# Reading a binder interface on cytosine deaminase

Let's begin with a tryptophan. It sits on a helix of our target, cytosine deaminase, and offers a partner both a broad aromatic face and a ring NH for hydrogen bonding. Facing it is a 65-residue minibinder built on two helices.

Here is the target: MDQEQARAWLATAVAEARAGHAEGGIPIGAALYGPDGGLLGRGRNRRVQDDDPSAHAETAAFRAAGRQRSYRGTTMVTTLSPCWYCSGLVRQFGISRVVIGEAVTFRGGHDWLAGHGVEIVLLEDPECVELMRSFIENDPALWNEDIGE

And here is the starting binder: SLSKEELKAEIKQYKQMISYLDRFMEKLKKKGLKNGNQNPTYYFLLRIKAMFEEDKEEYEAALNQ

Co-folded model of the target and the binder:
């Protein structure tokens, strides 16, 4: 995958993260792209907005994409390394690639995914890191709640 | 091939991953699963847990050889 394309797709997820934060939620965003590069769905963490611990950015993007015959060749783009729950979603539905903005503030299941043949593109994007670092500094209790601490 | 110490580390990691899923499933129960206590996310987490258990079992088998 071209790094310039990956960063362009990451910008969509970052926009979701920022919009979610403006709503009072956790600044994590995601998007799902088809094999031909078309945007299938996008979403944000909504744990706070929907009072739902299962409302993660990746699941929102997946749901927004609607029913697909196959997820082979699709790419899940997320601002933060996917947790074990969302990593399981990637494996279960055969999503082929995950583009990750950062894994500095949280390191989830992307090594497990790589070990099972999922392509991992870790961009180490400074904007994604700063979004989460600033959030965690301001609301560490909410962050600990979202990662099951 | 992995050493015995590396196999033990992998097994420990999988136990932590499974523990995360168990805590998550407990949070879903505490939120008051409604309409027959059937939450699709809960059953999806059970399926993910099964994936982790299968991987862990492979490492446990390798450790015991």
């Amino acid at each position: 995958m071209d790094q310039e394309q990956a960063r362009a797709w990451l910008a969509t997820a970052v926009a979701e993260a920022r919009a979610g934060h403006a709503e009072g939620g956790i600044p994590i965003g995601a998007a799902l792209y088809g094999p031909d590069g078309g945007l299938l769905g996008r979403g944000r963490n909504r744990r706070v907005q929907d009072d739902d611990p299962s409302a993660h950015a990746e699941t929102a993007a997946f749901r927004a994409a609607g029913r697909q015959r196959s997820y082979r060749g699709t790419t899940m783009v997320t601002t933060l390394s996917p947790c074990w729950y969302c990593s399981g979603l990637v494996r279960q539905f055969g999503i082929s690639r995950v583009v990750i903005g950062e894994a500095v503030t949280f390191r989830g299941g992307h090594d497990w995914l790589a070990g099972h043949g999922v392509e991992i593109v870790l961009l180490e994007d400074p904007e994604c890191v700063e979004l989460m670092r600033s959030f965690i500094e301001n609301d560490p209790a909410l962050w600990n709640e979202d990662i099951g601490e | 091939s992995l050493s015995k110490e590396e196999l033990k580390a992998e097994i420990k990691q999988y136990k932590q991953m499974i523990s995360y899923l168990d805590r998550f499933m407990e949070k879903l129960k505490k939120k008051g699963l409604k309409n027959g206590n059937q939450n699709p996310t809960y059953y999806f987490l059970l399926r993910i847990k099964a994936m982790f258990e299968e991987d862990k079992e492979e490492y446990e088998a390798a450790l015991n050889q």

Every structure and binding effect we discuss is a computational prediction, with no laboratory measurement behind it. Our tryptophan is the target's Trp112. We compare each mutant with the reference, meaning the best design so far.

## F24H/F44S

We take two binder phenylalanines together. Phe24, on helix 1, rests against the target's Pro53, Ser54 and Tyr85, while Phe44, on helix 2, covers its Tyr85, Leu89, Gln92 and Phe93. Computed against the reference, the pair is negative for binding.

His24 only grazes the target's Pro53 and Asp146, and Ser44 hardly reaches its Tyr85. Smaller, more polar side chains probably bury too little surface, though we cannot divide the blame between them.

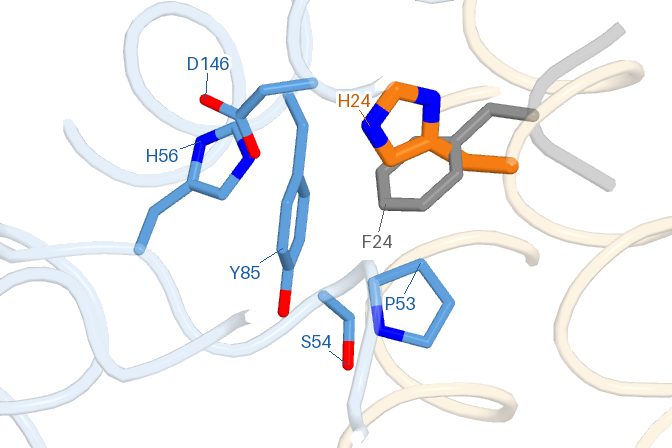
F24H near the target's Pro53, Tyr85 and Asp146, with the old side chain gray, the new one orange and target residues blue. Each close-up shows one of several predicted models, with close polar atoms joined by dashes; the description keeps to bonds found in a majority of the models.

## Y20H

The binder's Tyr20, on helix 1, lies against the target's Trp84. Histidine, placed here, seems strongly unfavorable to predicted binding.

His20 still meets that tryptophan and even hydrogen-bonds to the backbone of the target's Ile147, although the binder's Lys27 loses its bond to the backbone of the target's Glu145. Perhaps the larger ring fits better, but the contacts do not explain so large a drop.

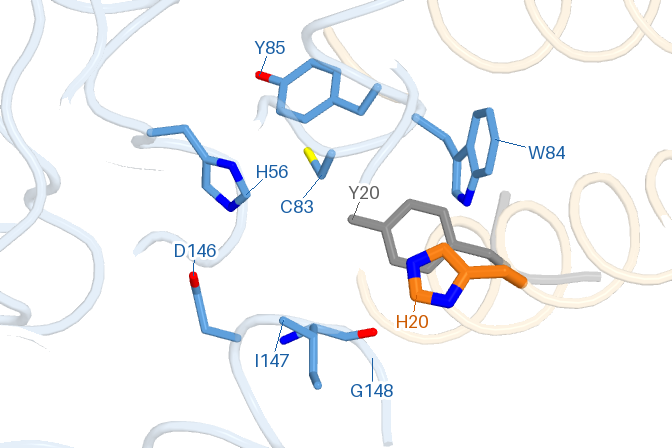
Y20H beside the target's Trp84 and Ile147.

## K31D

Further along helix 1, the binder's Lys31 reaches a target loop, where it touches Pro53 and makes a salt bridge and a backbone hydrogen bond with Asp51. Here aspartate lowers predicted binding.

Asp31 just brushes the target's proline, and the binder's Lys27 again loses its backbone bond. The likely problem is that a long positive side chain gives way to a short negative one, facing a negative partner.

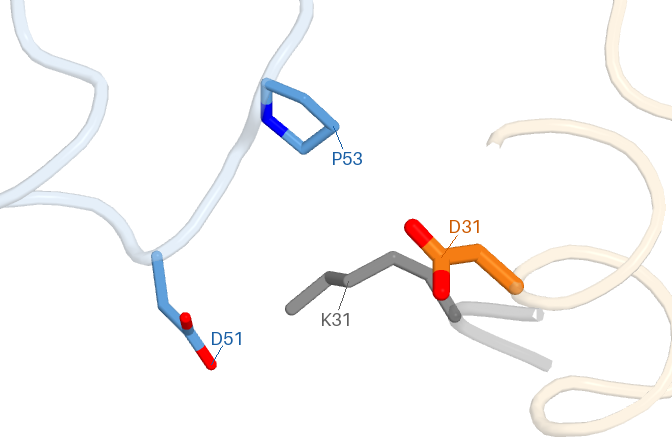
K31D with the target's Asp51 and Pro53.

## F24Y/D55S

We return to the binder's Phe24, against the target's Pro53, Ser54 and Tyr85, and also change its Asp55, on helix 2, which hydrogen-bonds to the target's Trp112 and His116. The computed outcome is strongly negative for binding.

No reliable pose emerges, so we have no new contacts to read. The added hydroxyl might crowd position 24, or serine might be too short at 55. Either could be responsible.

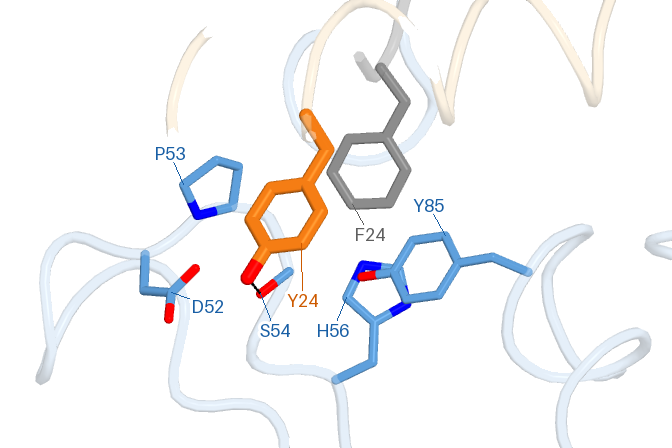
F24Y among the target's Pro53, Ser54 and Tyr85.

## K27T/T41H

The binder's Lys27, on helix 1, bonds to the backbone of the target's Glu145, despite lying near the like charge of the target's Arg47. Thr41, on binder helix 2, sits against the target's Ser54 and Tyr85. Together, these changes appear unfavorable to modelled binding.

Thr27 touches the target's Pro53 but gives up the backbone bond. His41 keeps its neighbors and adds a hydrogen bond to the target's Tyr85, while the binder's Tyr14 loses its bond to Trp112 on the target. The losses may outweigh the gains, but neither change is isolated.

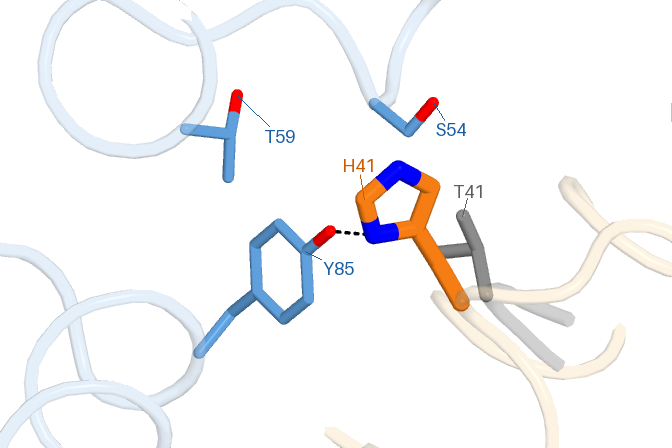
T41H beside the target's Ser54 and Tyr85.

## Y14K

Now consider the binder's Tyr14 itself, on helix 1, which both leans on the target's Trp112 and hydrogen-bonds to it. Here lysine sharply lowers predicted binding.

The complex no longer has a trustworthy pose. Tyrosine supplies a flat surface and a hydroxyl in one rigid piece, and a flexible, charged chain presumably cannot do both jobs.

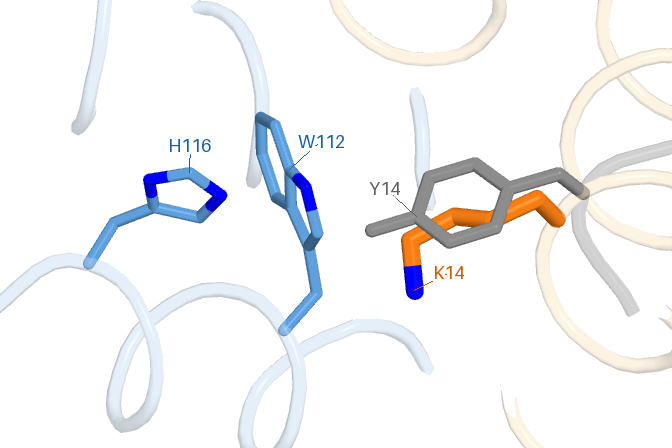
Y14K near the target's Trp112 and His116.

## R47Q

The binder has its own Arg47, on helix 2, hydrogen-bonded to the target's Gln92. Against the reference, glutamine is computed to be roughly flat for binding, and we leave it aside.

Gln47 scarcely meets its partner. Elsewhere some packing is lost, while the binder's Thr41 and Asp55 pick up the target's Arg63 and Arg91, respectively. The original hydrogen bond may be worth little, or these shifts may compensate.

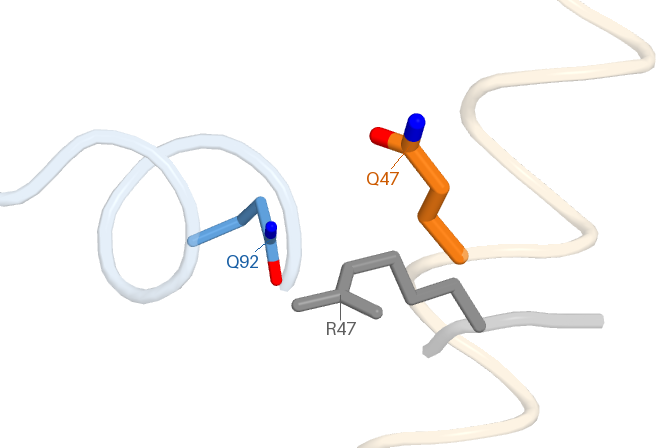
R47Q opposite the target's Gln92.

## M17F/K27Q

On helix 1, the binder's Met17 spans the target's Trp84 and Trp112, and its Lys27 holds the backbone of the target's Glu145. This pair of changes looks unfavorable in the binding prediction.

Phe17 touches only Trp84 on the target, and Gln27 trades the backbone bond for contact with the target's Pro53. Both mutants that replace Lys27 lose that bond and fare worse. That suggests the lysine's reach is useful, but each carries a second change.

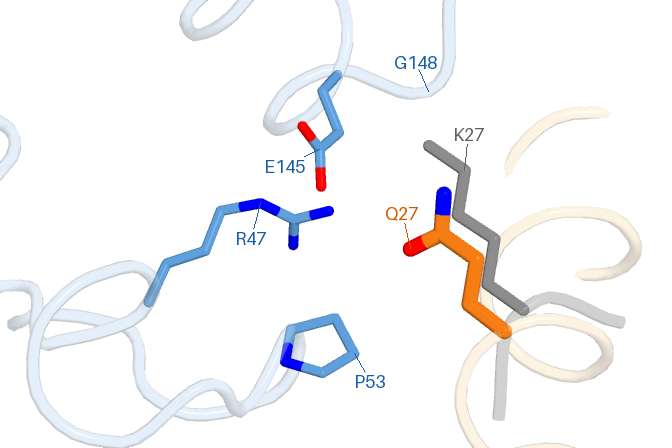
K27Q among the target's Arg47, Pro53 and Glu145.

## R23L

The binder's Arg23, also on helix 1, hydrogen-bonds to the backbone of Gly148, near the end of the target chain. Here leucine greatly lowers the expected binding.

We get no dependable placement of the binder. A leucine side chain cannot donate a hydrogen bond, so a reasonable inference is that this polar link helps hold the helix in place.

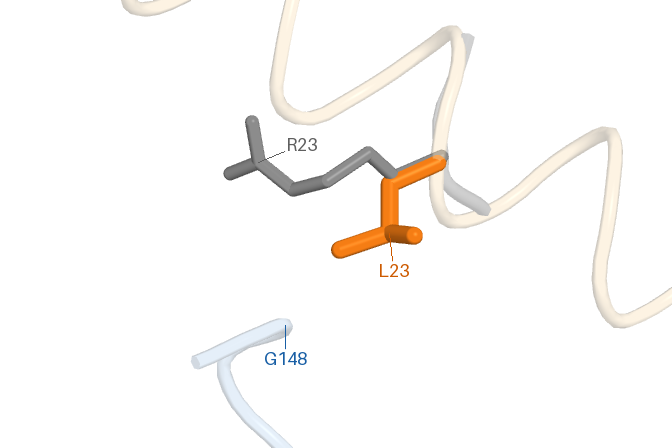
R23L near the target's Gly148.

## D55E

This change lengthens the binder's Asp55, hydrogen-bonded to the target's Trp112 and His116, by one methylene. The computed outcome is positive for binding, and the mutant becomes our reference.

Glu55 leaves those partners for a salt bridge with the target's Arg91. The binder's Tyr14 takes over the bond to the target's His116, and its Leu21 and Phe24 gain packing, while Met51 and Phe52 lose some. Aspartate also reaches that arginine in the Y20H and R47Q mutants, so the bridge alone is probably not the explanation. The longer chain may make it from a more comfortable pose.

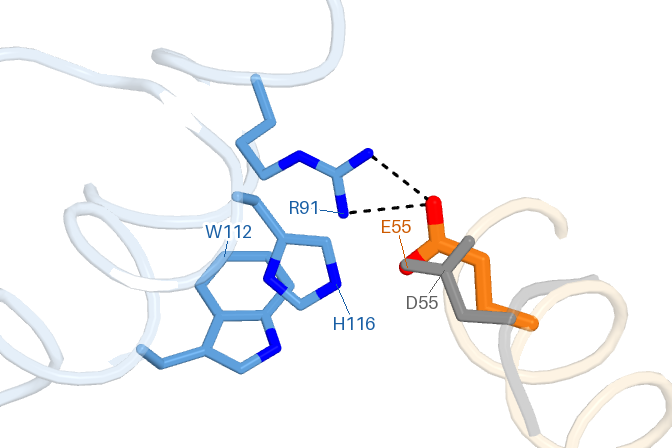
D55E with the target's Arg91, Trp112 and His116, the old binder overlaid on the new pose.

## P40E

The binder's Pro40, early in helix 2, has no consistent contact with the target. Placed in the reference, glutamate seems strongly favorable to predicted binding. We carry it forward with D55E.

Glu40 forms a salt bridge with the target's Arg63, and the binder's nearby Asn37 now engages that arginine too. An idle position acquires a complementary charge, which probably accounts for much of the gain. Removing proline may also let the helix settle differently.

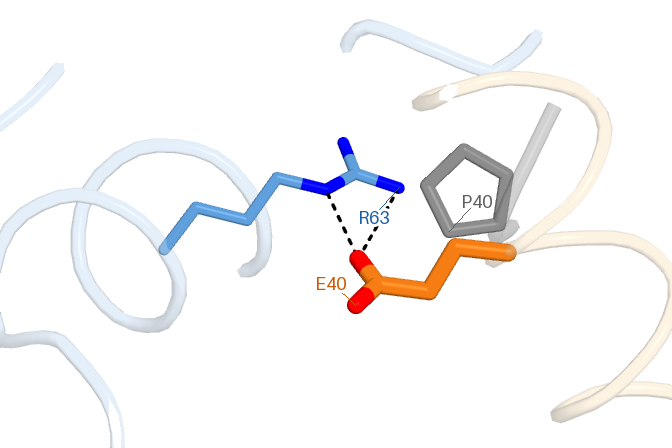
P40E facing the target's Arg63.

## F44H

In this reference, the binder's Phe44 covers the target's Tyr85, Leu89 and Phe93. Here histidine keeps predicted binding about steady, so phenylalanine stays.

His44 retains the same neighbors, which serine did not do earlier. A flat ring may be enough for this patch, even a fairly polar one.

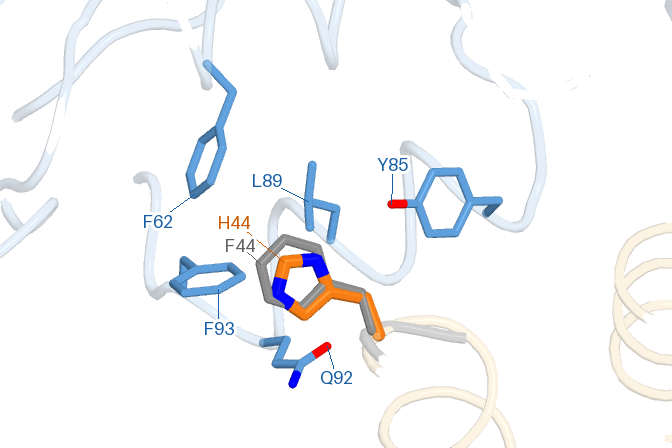
F44H against the target's Tyr85, Leu89 and Phe93.

## M17Q

We revisit the binder's Met17, lying across the target's Trp84 and Trp112. Glutamine is computed to be essentially flat for binding, and the reference stands.

Gln17 touches both tryptophans. It has a similar length and flexibility, which suggests that methionine's hydrophobic character contributes little here.

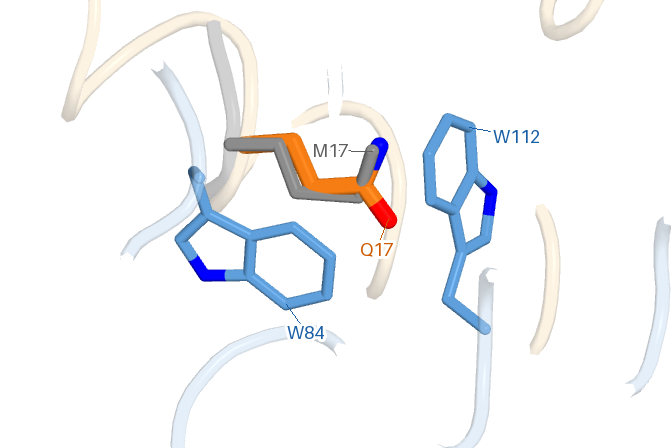
M17Q beside the target's Trp84 and Trp112.

## M17G/Q38M

This mutant removes that same Met17 side chain from the target's tryptophans. It also changes the binder's Gln38, on helix 2, which touches and hydrogen-bonds to the target's Asp52. The combination appears favorable to modelled binding, and both changes join the reference.

Gly17 has only a glancing contact with the target's Trp84, and Met38 stays against the target's Asp52 without the hydrogen bond. Other binder residues step in: Gln13 meets the target's Trp112, Leu28 its Pro53, and Lys34 forms a salt bridge with its Asp51. Some bonds to the target's Arg63 disappear. Glycine usually destabilizes a helix, but the freed space might allow a closer fit. We cannot credit either change alone.

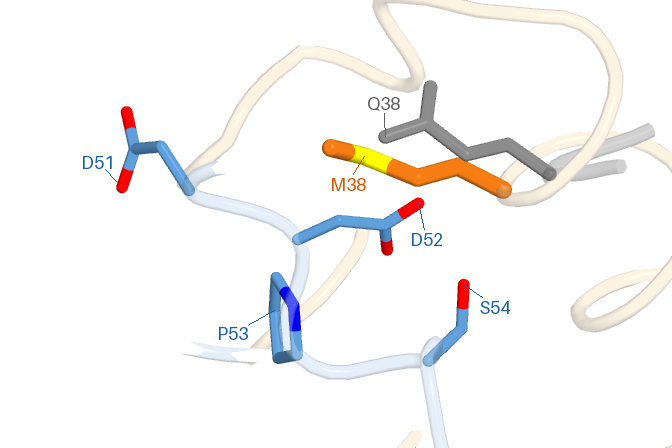
Q38M beside the target's Asp52 and the neighboring Asp51, Pro53 and Ser54.

## K34R

The binder's Lys34, in the loop between its helices, now has that salt bridge to the target's Asp51. Here arginine leaves predicted binding much as it is, and we keep lysine.

Arg34 preserves the bridge and adds hydrogen bonds to the backbone of the target's Asp50 and Asp51. Presumably the shared positive charge is what counts, and extra bonds from a loop add little.

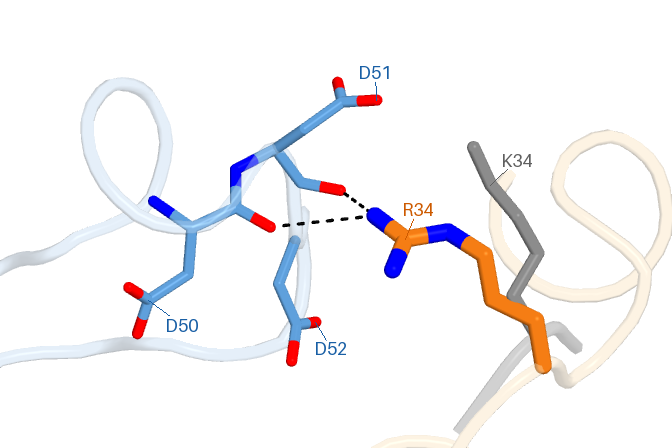
K34R near the target's Asp50, Asp51 and Asp52.

## T41S

The binder's Thr41 rests against the target's Ser54 and Tyr85, and this change takes away its methyl group. The computed outcome is about flat for binding, so threonine remains.

Ser41 hydrogen-bonds to the target's Ser54, Arg63 and Tyr85. Those bonds may simply offset the packing it gives up.

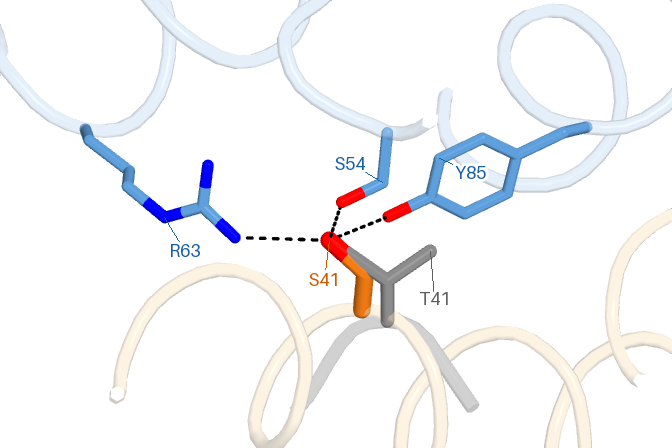
T41S among the target's Ser54, Arg63 and Tyr85.

## The design and its target

The best design carries M17G/Q38M/P40E/D55E. It is predicted to bind far better than the starting binder, and its interface is modelled with confidence.

Here is its sequence: SLSKEELKAEIKQYKQGISYLDRFMEKLKKKGLKNGNMNETYYFLLRIKAMFEEEKEEYEAALNQ

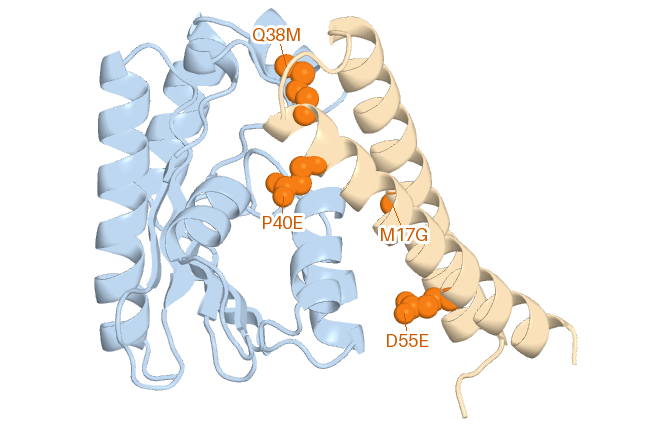
The final complex, with the target pale blue, the binder pale orange and side chains that differ from the start as orange spheres.

So what does this target want? The predictions favor an aromatic center, with binder tyrosines at 14 and 20 against the target's Trp112 and Trp84. Beside the target's Tyr85, they favor keeping the binder's Phe24 and a ring at 44, where histidine also serves. Binder positions 17 and 47 are more forgiving, and 41 accepts serine or threonine.

Around that center, they favor well-placed charges. Binder glutamates at 40 and 55 meet the target's Arg63 and Arg91, and positive side chains at 31 and 34 meet its Asp51. The binder's Arg23 and, less certainly, Lys27 provide long hydrogen-bond donors for the backbone near the target's C-terminus.

The predictions argue against giving up either central tyrosine, putting an acid at binder position 31, or replacing the donor at 23 with a hydrophobic side chain. They also caution us against expecting an extra hydrogen bond, on its own, to improve a design.